The target is LrpC, an HTH-type transcriptional regulator from Bacilli.

Target sequence: MDQIDREILRILQENAKISMKELAKAVHLTSPSVIERVRRLEEQQIIEGYHAHVSLKKLHRPIIALVMFKSTDCKALSNFCNNHPDVLECYRVAGEVSYIAKLATHSVESLEQFIDETMQYGTPSTNIVLSSYEKKVIDAFDMEE

Starting minibinder: SGPPSKGEQEELDAVRLKWRMGFRKSVLENIQSYNKEETENILLVAQEMAPLAKKPKYKKLFEDLAKALEKRLAKVRAELAAAAQ

Predicted starting complex, target first:
């Protein structure tokens, strides 16, 4: 992966709806050349996909929580979380806890219903997300040496 | 499955109370460090907790927490207005 590919990745991470014509201008290449580079990045799964980012508040899910479990039944908990409409992300981890679920719920009552339903799988610890940061543009680690 | 037994309901109630009280403790310990967005998000949660309390003493605790957060929000808004001058 060369510097042109890195610049293409940077631009696409900021605006994936950019046209191939505009992307080609930005990296000083022809449209066919950029199209081929993007196709290769997709084929190699360096670009894993394209997704819209949505406002959880405007989707009426203002309560964001991390529920951490000391679980005795991680397989059942994972099954439950993977199929639950309020679960955004979940992680099986090795550490002081064994499982972490990130939720976006409409209400505290909905959050507590999730807690109630998952108590059979482990001991929950509920943490309200106050604020967060998500980096939009990620560069490859510099391997040039 | 069906409704929980009395013993199961008591366990559910204890878990709910434990996390609500832990939330309250964390907020009170850190309230003066929260920015505007953080205070707004916390206030929403505290306001929803008060009517969910089954005992009047806990309802009062979360009502008072919401009042403290409203006061914090007013302070942060005043600080932002002063900084914009």
């Amino acid at each position: 992966m060369d510097q042109i590919d890195r610049e293409i990745l940077r631009i696409l991470q900021e605006n994936a709806k950019i046209s191939m014509k505009e992307l080609a201008k930005a990296v000083h290449l022809t449209s066919p050349s950029v199209i081929e580079r993007v196709r290769r990045l997709e084929e190699q799964q360096i670009i894993e996909g394209y997704h819209a980012h949505v406002s959880l508040k405007k989707l009426h899910r203002p309560i964001i929580a991390l529920v951490m479990f000391k679980s005795t039944d991680c397989k059942a908990l994972s099954n439950f979380c993977n199929n639950h409409p309020d679960v955004l992300e979940c992680y099986r981890v090795a550490g002081e806890v064994s499982y972490i679920a990130k939720l976006a719920t409409h209400s505290v009552e909905s959050l507590e219903q999730f807690i109630d339903e998952t108590m059979q799988y482990g001991t929950p610890s509920t943490n309200i997300v106050l604020s967060s940061y998500e980096k939009k543009v990620i560069d490859a680690f510099d391997m040039e040496e | 499955s069906g409704p929980p037994s009395k013993g199961e309901q008591e366990e559910l109630d204890a878990v709910r109370l434990k996390w609500r009280m832990g939330f309250r403790k964390s907020v009170l310990e850190n309230i003066q460090s929260y920015n505007k967005e953080e205070t707004e998000n916390i206030l929403l949660v505290a306001q929803e907790m008060a009517p969910l309390a089954k005992k009047p003493k806990y309802k009062k605790l979360f009502e008072d927490l919401a009042k403290a957060l409203e006061k914090r929000l007013a302070k942060v808004r005043a600080e932002l207005a002063a900084a914009a001058q």

All structures and effects on binding described here are computed, not measured.

## Round 1: Leu52→Phe

Leu52→Phe, in the binder's second helix, makes the modelled interaction weaker than in the starting design, our first template. The leucine rests against the target's Val108, whereas the phenylalanine variant cannot be placed on the target with confidence. The ring may be too bulky here, though there is no reliable structure to confirm it. Leu52 stays.

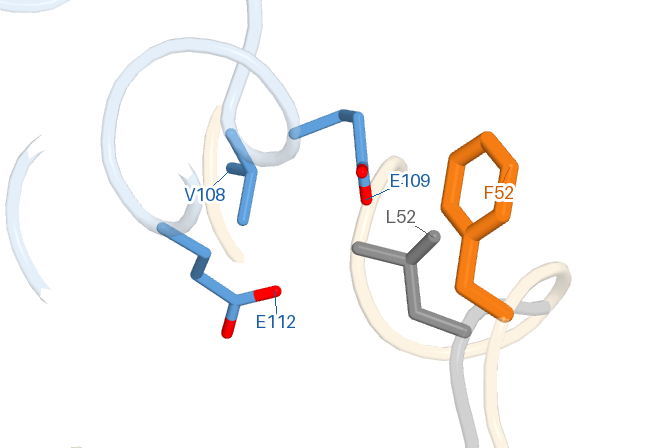
Leu52→Phe, with the old side chain in gray, the new one in orange, and target residues Val108, Glu109 and Glu112 in blue. These views use one predicted model apiece and draw its polar contacts as dashes; the text goes by what most predictions agree on, which may be fewer bonds.

## Round 2: Leu12→Arg

Leu12→Arg, in the binder's first helix, is expected to help. Leucine lies against the target's Asp116 and Met119; arginine keeps only the contact with Asp116. No salt bridge appears, but a positive side chain is plausibly a better neighbor for that carboxylate than a hydrocarbon. The Arg12 variant becomes the template.

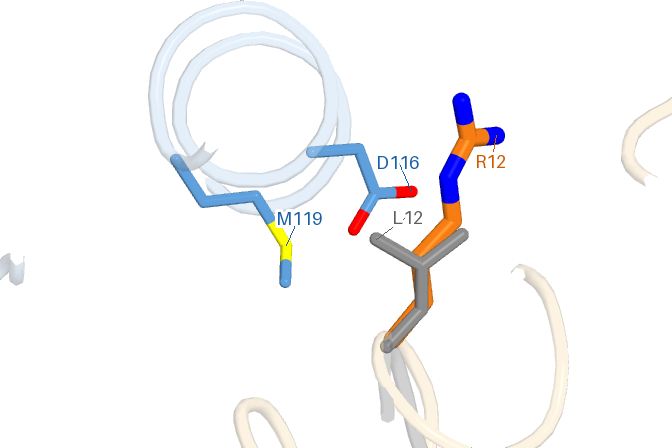
Leu12→Arg beside the target's Asp116 and Met119.

## Round 3: Arg16→His

With Arg16→His, one turn further along the helix, the modelled interaction is about the same. Arginine leans on the target's Glu112 and forms a salt bridge with its Asp116. Histidine also leans on Glu112 and reaches Asp116 through a hydrogen bond, apparently an adequate substitute. With nothing gained, the template keeps Arg16.

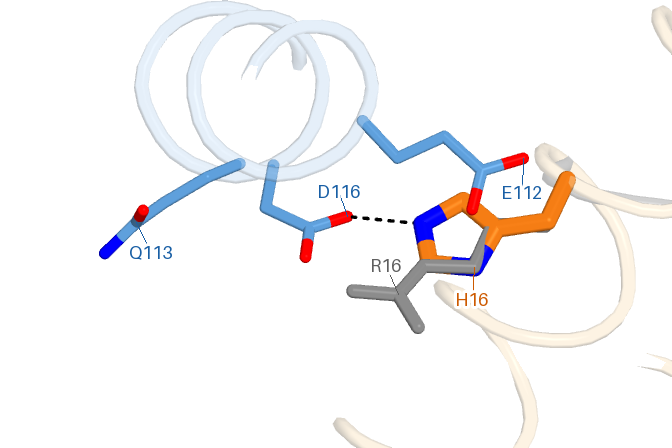
Arg16→His with target residues Glu112, Gln113 and Asp116.

## Round 4: Glu38→Tyr

Glu38→Tyr, early in the second helix, is expected to hurt. The local contacts do not explain why: both side chains touch the target's Leu130 and Ser131 and hydrogen-bond to the serine. Further along the binder, however, Asn41 loses its hydrogen bond to the backbone of target Leu130, and Val45 comes away from target Ile128. Fitting the ring may shift the helix against this loop. The mutation is dropped.

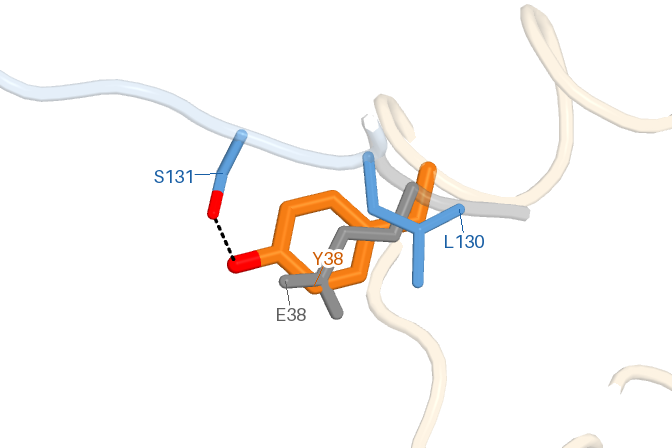
Glu38→Tyr next to the target's Leu130 and Ser131.

## Round 5: Met49→Trp

After Met49→Trp, also in the second helix, the modelled interaction is much weaker. Methionine only grazes the target's Val108, while tryptophan packs against it and hydrogen-bonds to target Glu112. The binder's Arg16 even gains a salt bridge to target Glu109. But binder residues Glu48 and Leu52 lose their packing on the target's Ser107 and Val108, respectively, which suggests that the indole makes room for itself at its neighbors' expense. Met49 is retained.

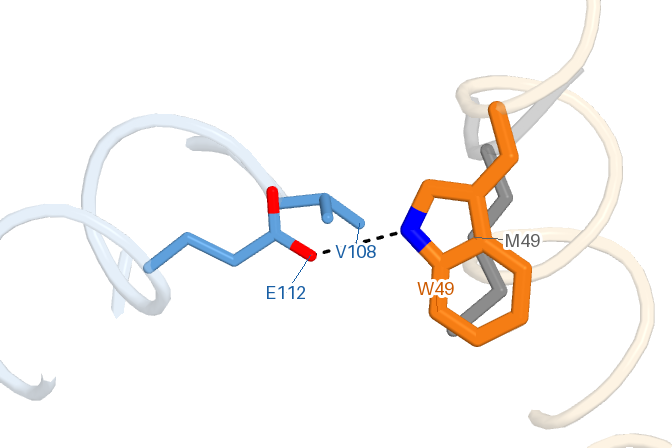
Met49→Trp with Val108 and Glu112 of the target.

## Round 6: Val45→Phe

Val45→Phe is expected to hurt badly. In the template, this valine sits midway along the second helix's binding face, touching the target's Val108 and Ile128. With phenylalanine, no dependable bound arrangement emerges. The likely reading is that a hydrophobic space suited to valine cannot take an aromatic ring. The template is unchanged.

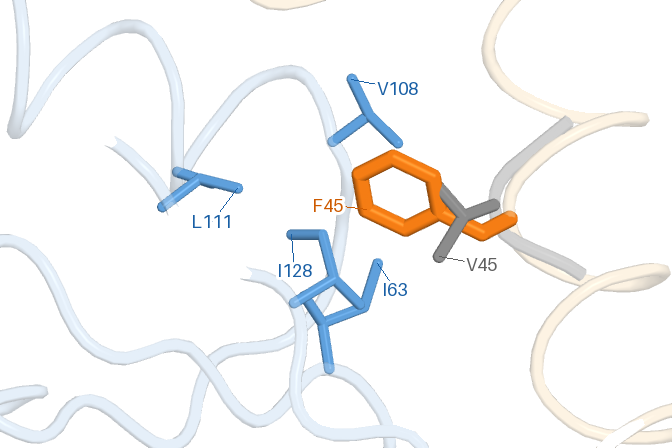
Val45→Phe among target residues Ile63, Val108, Leu111 and Ile128.

## Round 7: Ile42→Ala

Ile42→Ala, in the second helix, makes the modelled interaction much stronger. Isoleucine presses on the target's Leu130, which alanine hardly reaches. In exchange, the binder's Asn41 now packs against that leucine, and its Arg12, over on the first helix, picks up target Met119. Removing the branched side chain seems to let the binder settle more favorably as a whole. Ala42 joins Arg12 in the template.

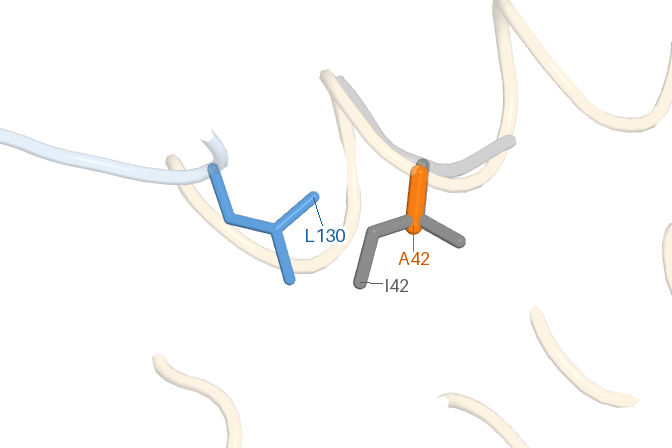
Ile42→Ala beside the target's Leu130.

## Round 8: Trp19→Gln

The modelled interaction gets weaker with Trp19→Gln. From the middle of the first helix, tryptophan spreads over the target's Val108, Leu111, Glu112, Thr126 and Ile128, and hydrogen-bonds to Glu112. Glutamine trades all this for hydrogen bonds to the target backbone at Pro124 and Thr126. These probably cannot repay the loss of a broad ring covering a largely nonpolar patch, so Trp19 stays.

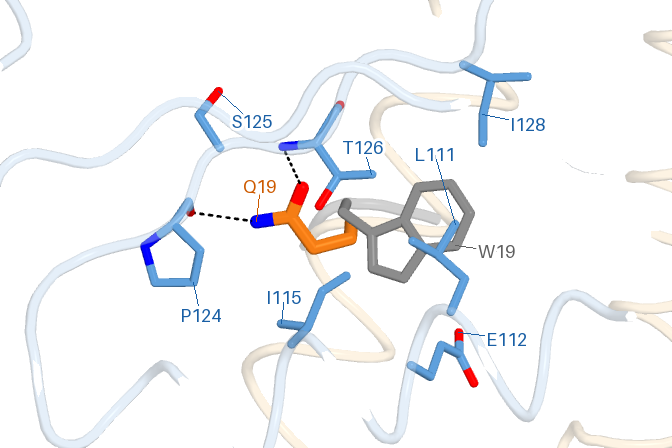
Trp19→Gln with surrounding target residues, including Leu111, Glu112, Pro124, Thr126 and Ile128.

## Round 9: Gly7→Glu

Gly7→Glu, near the start of the first helix, is expected to make little difference. Neither residue has a lasting contact with the target. Glutamate generally suits a helix better than glycine, but no such benefit is evident here, and the template keeps its glycine.

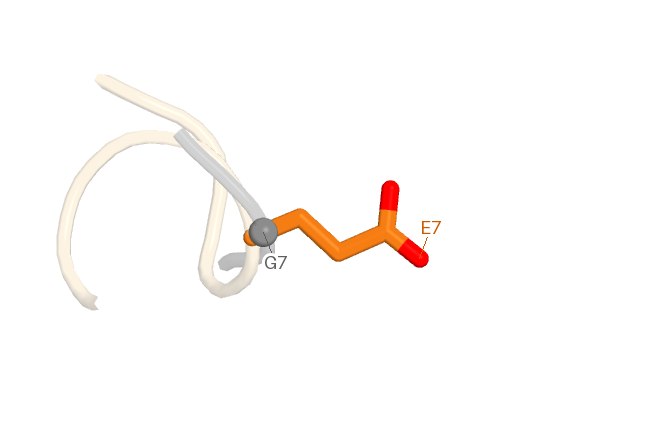
Gly7→Glu, with no target residue near enough to be drawn.

## Round 10: Arg16→Gln

Arg16→Gln weakens the modelled interaction. Glutamine preserves the packing on the target's Glu112 and adds a hydrogen bond to that residue's backbone, while the salt bridge to target Asp116 becomes a hydrogen bond. Losing the salt bridge cannot be the whole explanation, since histidine gives it up with no clear cost, albeit on the earlier template. The contacts do not settle why the two differ. Arg16 remains.

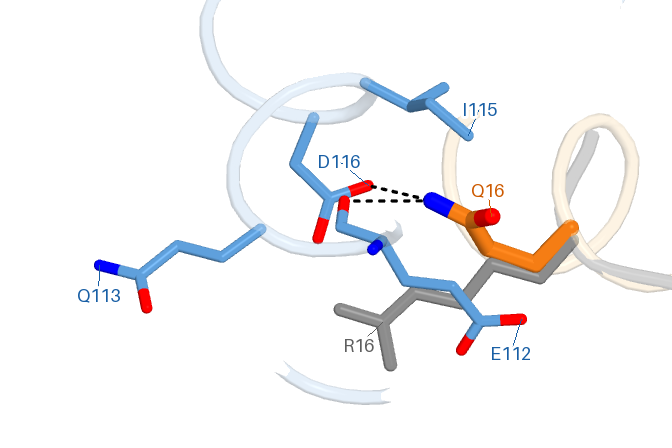
Arg16→Gln with the target's Glu112, Gln113, Ile115 and Asp116.

## Round 11: Asn41→Trp

In the second helix, Asn41→Trp is expected to hurt. Asparagine hydrogen-bonds to the target's Lys57 and to the backbone of its Leu130, and also packs on that leucine. Tryptophan lies against target Lys57, Pro62 and Leu130 but makes neither bond, and the binder's Val45 loses touch with target Val108. Extra surface appears to be a poor exchange for a compact, well-placed amide, and the mutation is not kept.

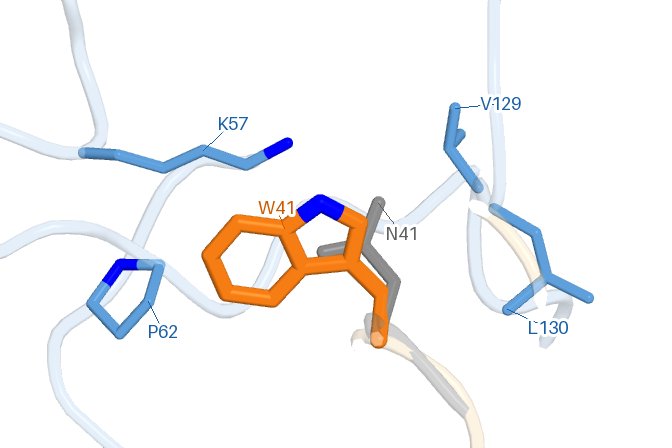
Asn41→Trp among target residues Lys57, Pro62, Val129 and Leu130.

## Round 12: Glu11→Arg

Glu11→Arg leaves the modelled interaction essentially unchanged. Either side chain reaches from the first helix to lie against the target's Met119. That contact presumably uses the aliphatic stem they share, so the charge at the tip matters little. Glu11 stays in the template.

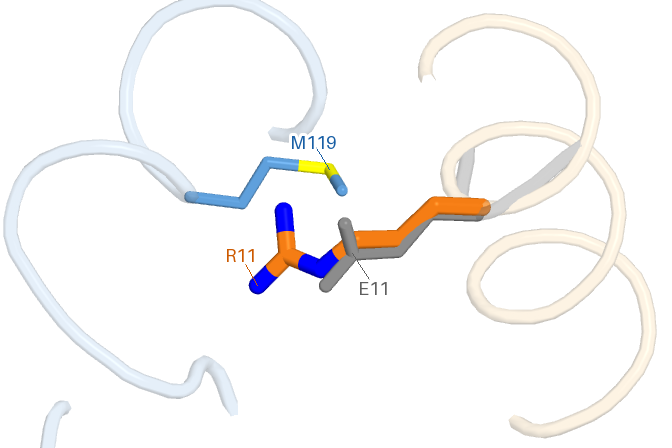
Glu11→Arg next to the target's Met119.

## Round 13: Val15→Ile

Val15→Ile, one turn along, is expected neither to help nor to hurt appreciably. Valine touches the target's Met119, and isoleucine does the same without finding a new partner. There seems to be room for the extra carbon but no reward for it, so valine is retained.

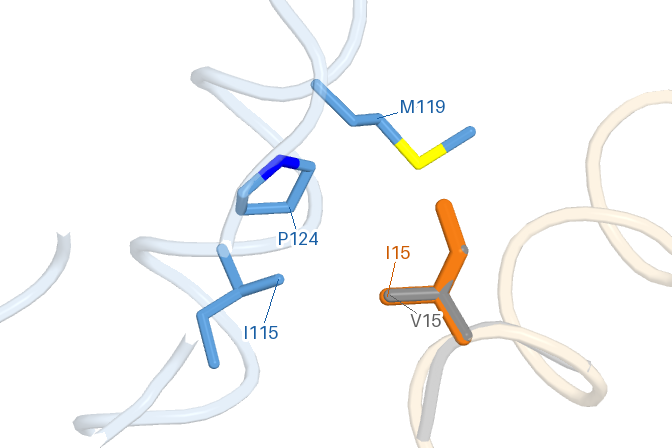
Val15→Ile with target residues Ile115, Met119 and Pro124.

## Round 14: Ala42→Arg

With Ala42→Arg, the modelled interaction becomes far weaker. Alanine just brushes the target's Leu130; the arginine variant yields no trustworthy placement, so its contacts are unknown. Taken with alanine's advantage over isoleucine, this suggests that there is little room between the second helix and the target's loop at this point. The template holds on to Ala42.

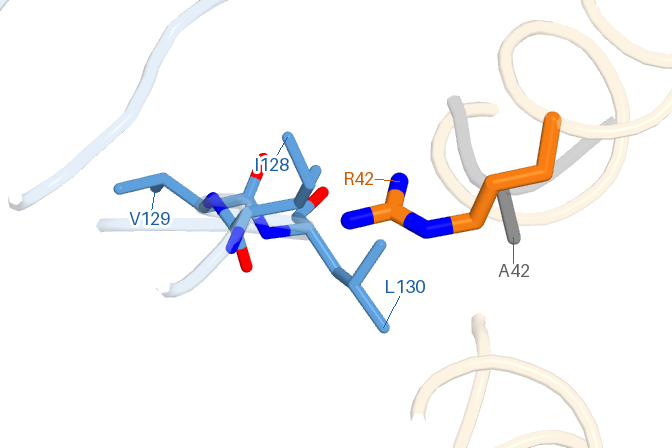
Ala42→Arg laid onto the template's pose, beside the target's Ile128, Val129 and Leu130.

## Round 15: Ser33→Asn

Ser33→Asn has no appreciable effect on the modelled interaction. The position lies at the end of the first helix, where neither residue engages the target consistently. Swapping one small polar side chain for another probably changes little there, and Ser33 is kept.

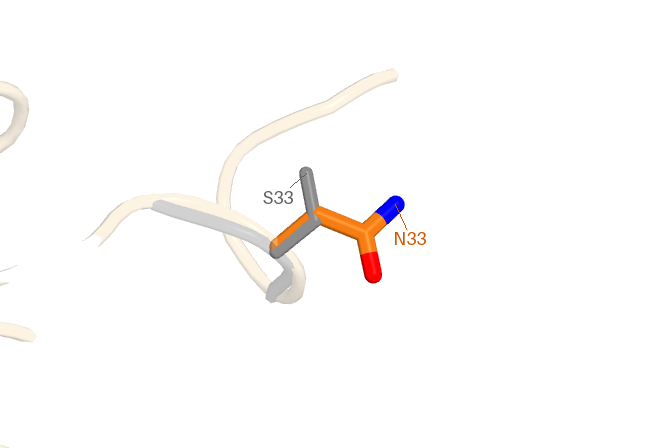
Ser33→Asn, with no target residue within drawing distance.

## Round 16: Asn41→Tyr

Asn41→Tyr is expected to hurt a great deal. Tyrosine still touches the target's Leu130, but asparagine's hydrogen bonds to that residue's backbone and to target Lys57 are gone. As with tryptophan, the binder's Val45 also parts from target Val108. Tyrosine lacks tryptophan's added packing on the target's Lys57 and Pro62, which may be why it costs more. Asn41 stays.

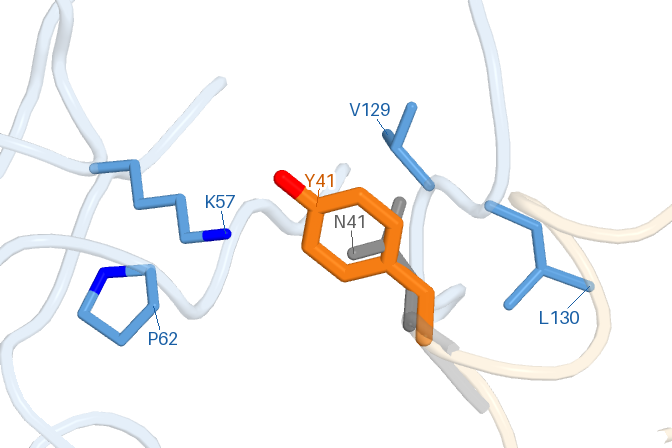
Asn41→Tyr with the target's Lys57, Pro62, Val129 and Leu130.

## Round 17: Leu28→Ala

The modelled interaction holds roughly steady with Leu28→Ala. This first-helix position makes no persistent contact with the target before or after, so trimming it apparently takes nothing from the interface. The mutation is not carried forward.

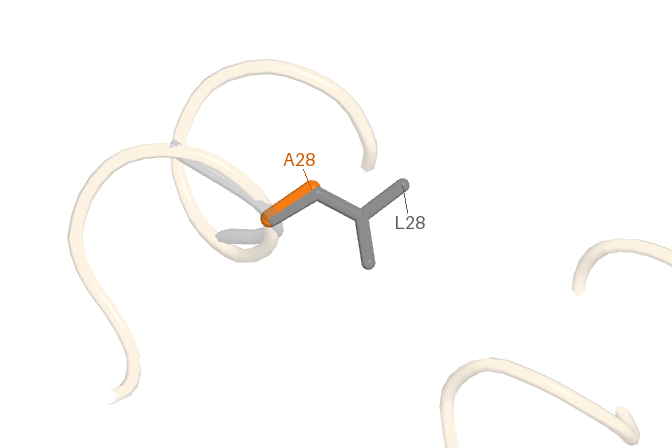
Leu28→Ala, with no target residue close enough to show.

## The final design

The best design of the series is Leu12→Arg/Ile42→Ala. Its modelled interaction is much stronger than that of the starting design, and its interface is predicted with confidence.

Final sequence: SGPPSKGEQEERDAVRLKWRMGFRKSVLENIQSYNKEETENALLVAQEMAPLAKKPKYKKLFEDLAKALEKRLAKVRAELAAAAQ

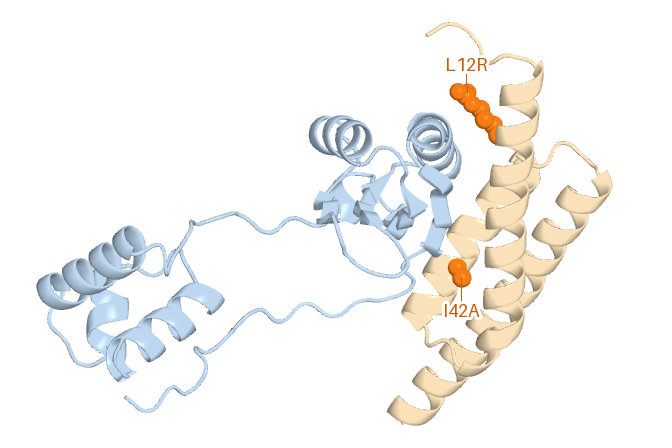
The whole final complex, with the target in pale blue, the binder in pale orange, and the side chains changed by Leu12→Arg/Ile42→Ala as orange spheres.

## What this target wants from a binder

The predictions favor a hydrophobic center with carefully sized side chains. The binder's Trp19 supplies a broad ring over the target's Val108, Leu111 and Ile128, supported by binder residues Phe23, Val45 and Leu52. At positions 45 and 52, the aliphatic residues are preferred to phenylalanine.

Facing the target's acidic Glu112 and Asp116, the favored design carries arginines at 12, 16 and 20. Arginine outdoes leucine at 12; at 16, histidine is tolerated but glutamine is expected to hurt. Position 20 is not varied, so its role rests on its modelled salt bridge alone.

Along the target's loop around Leu130, the predictions favor compact side chains and hydrogen bonds: a small alanine at binder position 42, an asparagine at 41 to link the target's Lys57 and Leu130 backbone, and glutamate over tyrosine at 38. The mutations tried at binder positions 11 and 15, beside target Met119, and at 7, 28 and 33, off the interface, matter little.

The main thing to avoid is added bulk on the binding face of the second helix. Every larger residue tried at 38, 41, 42, 45, 49 or 52 weakens the modelled interaction, even when it makes new contacts of its own.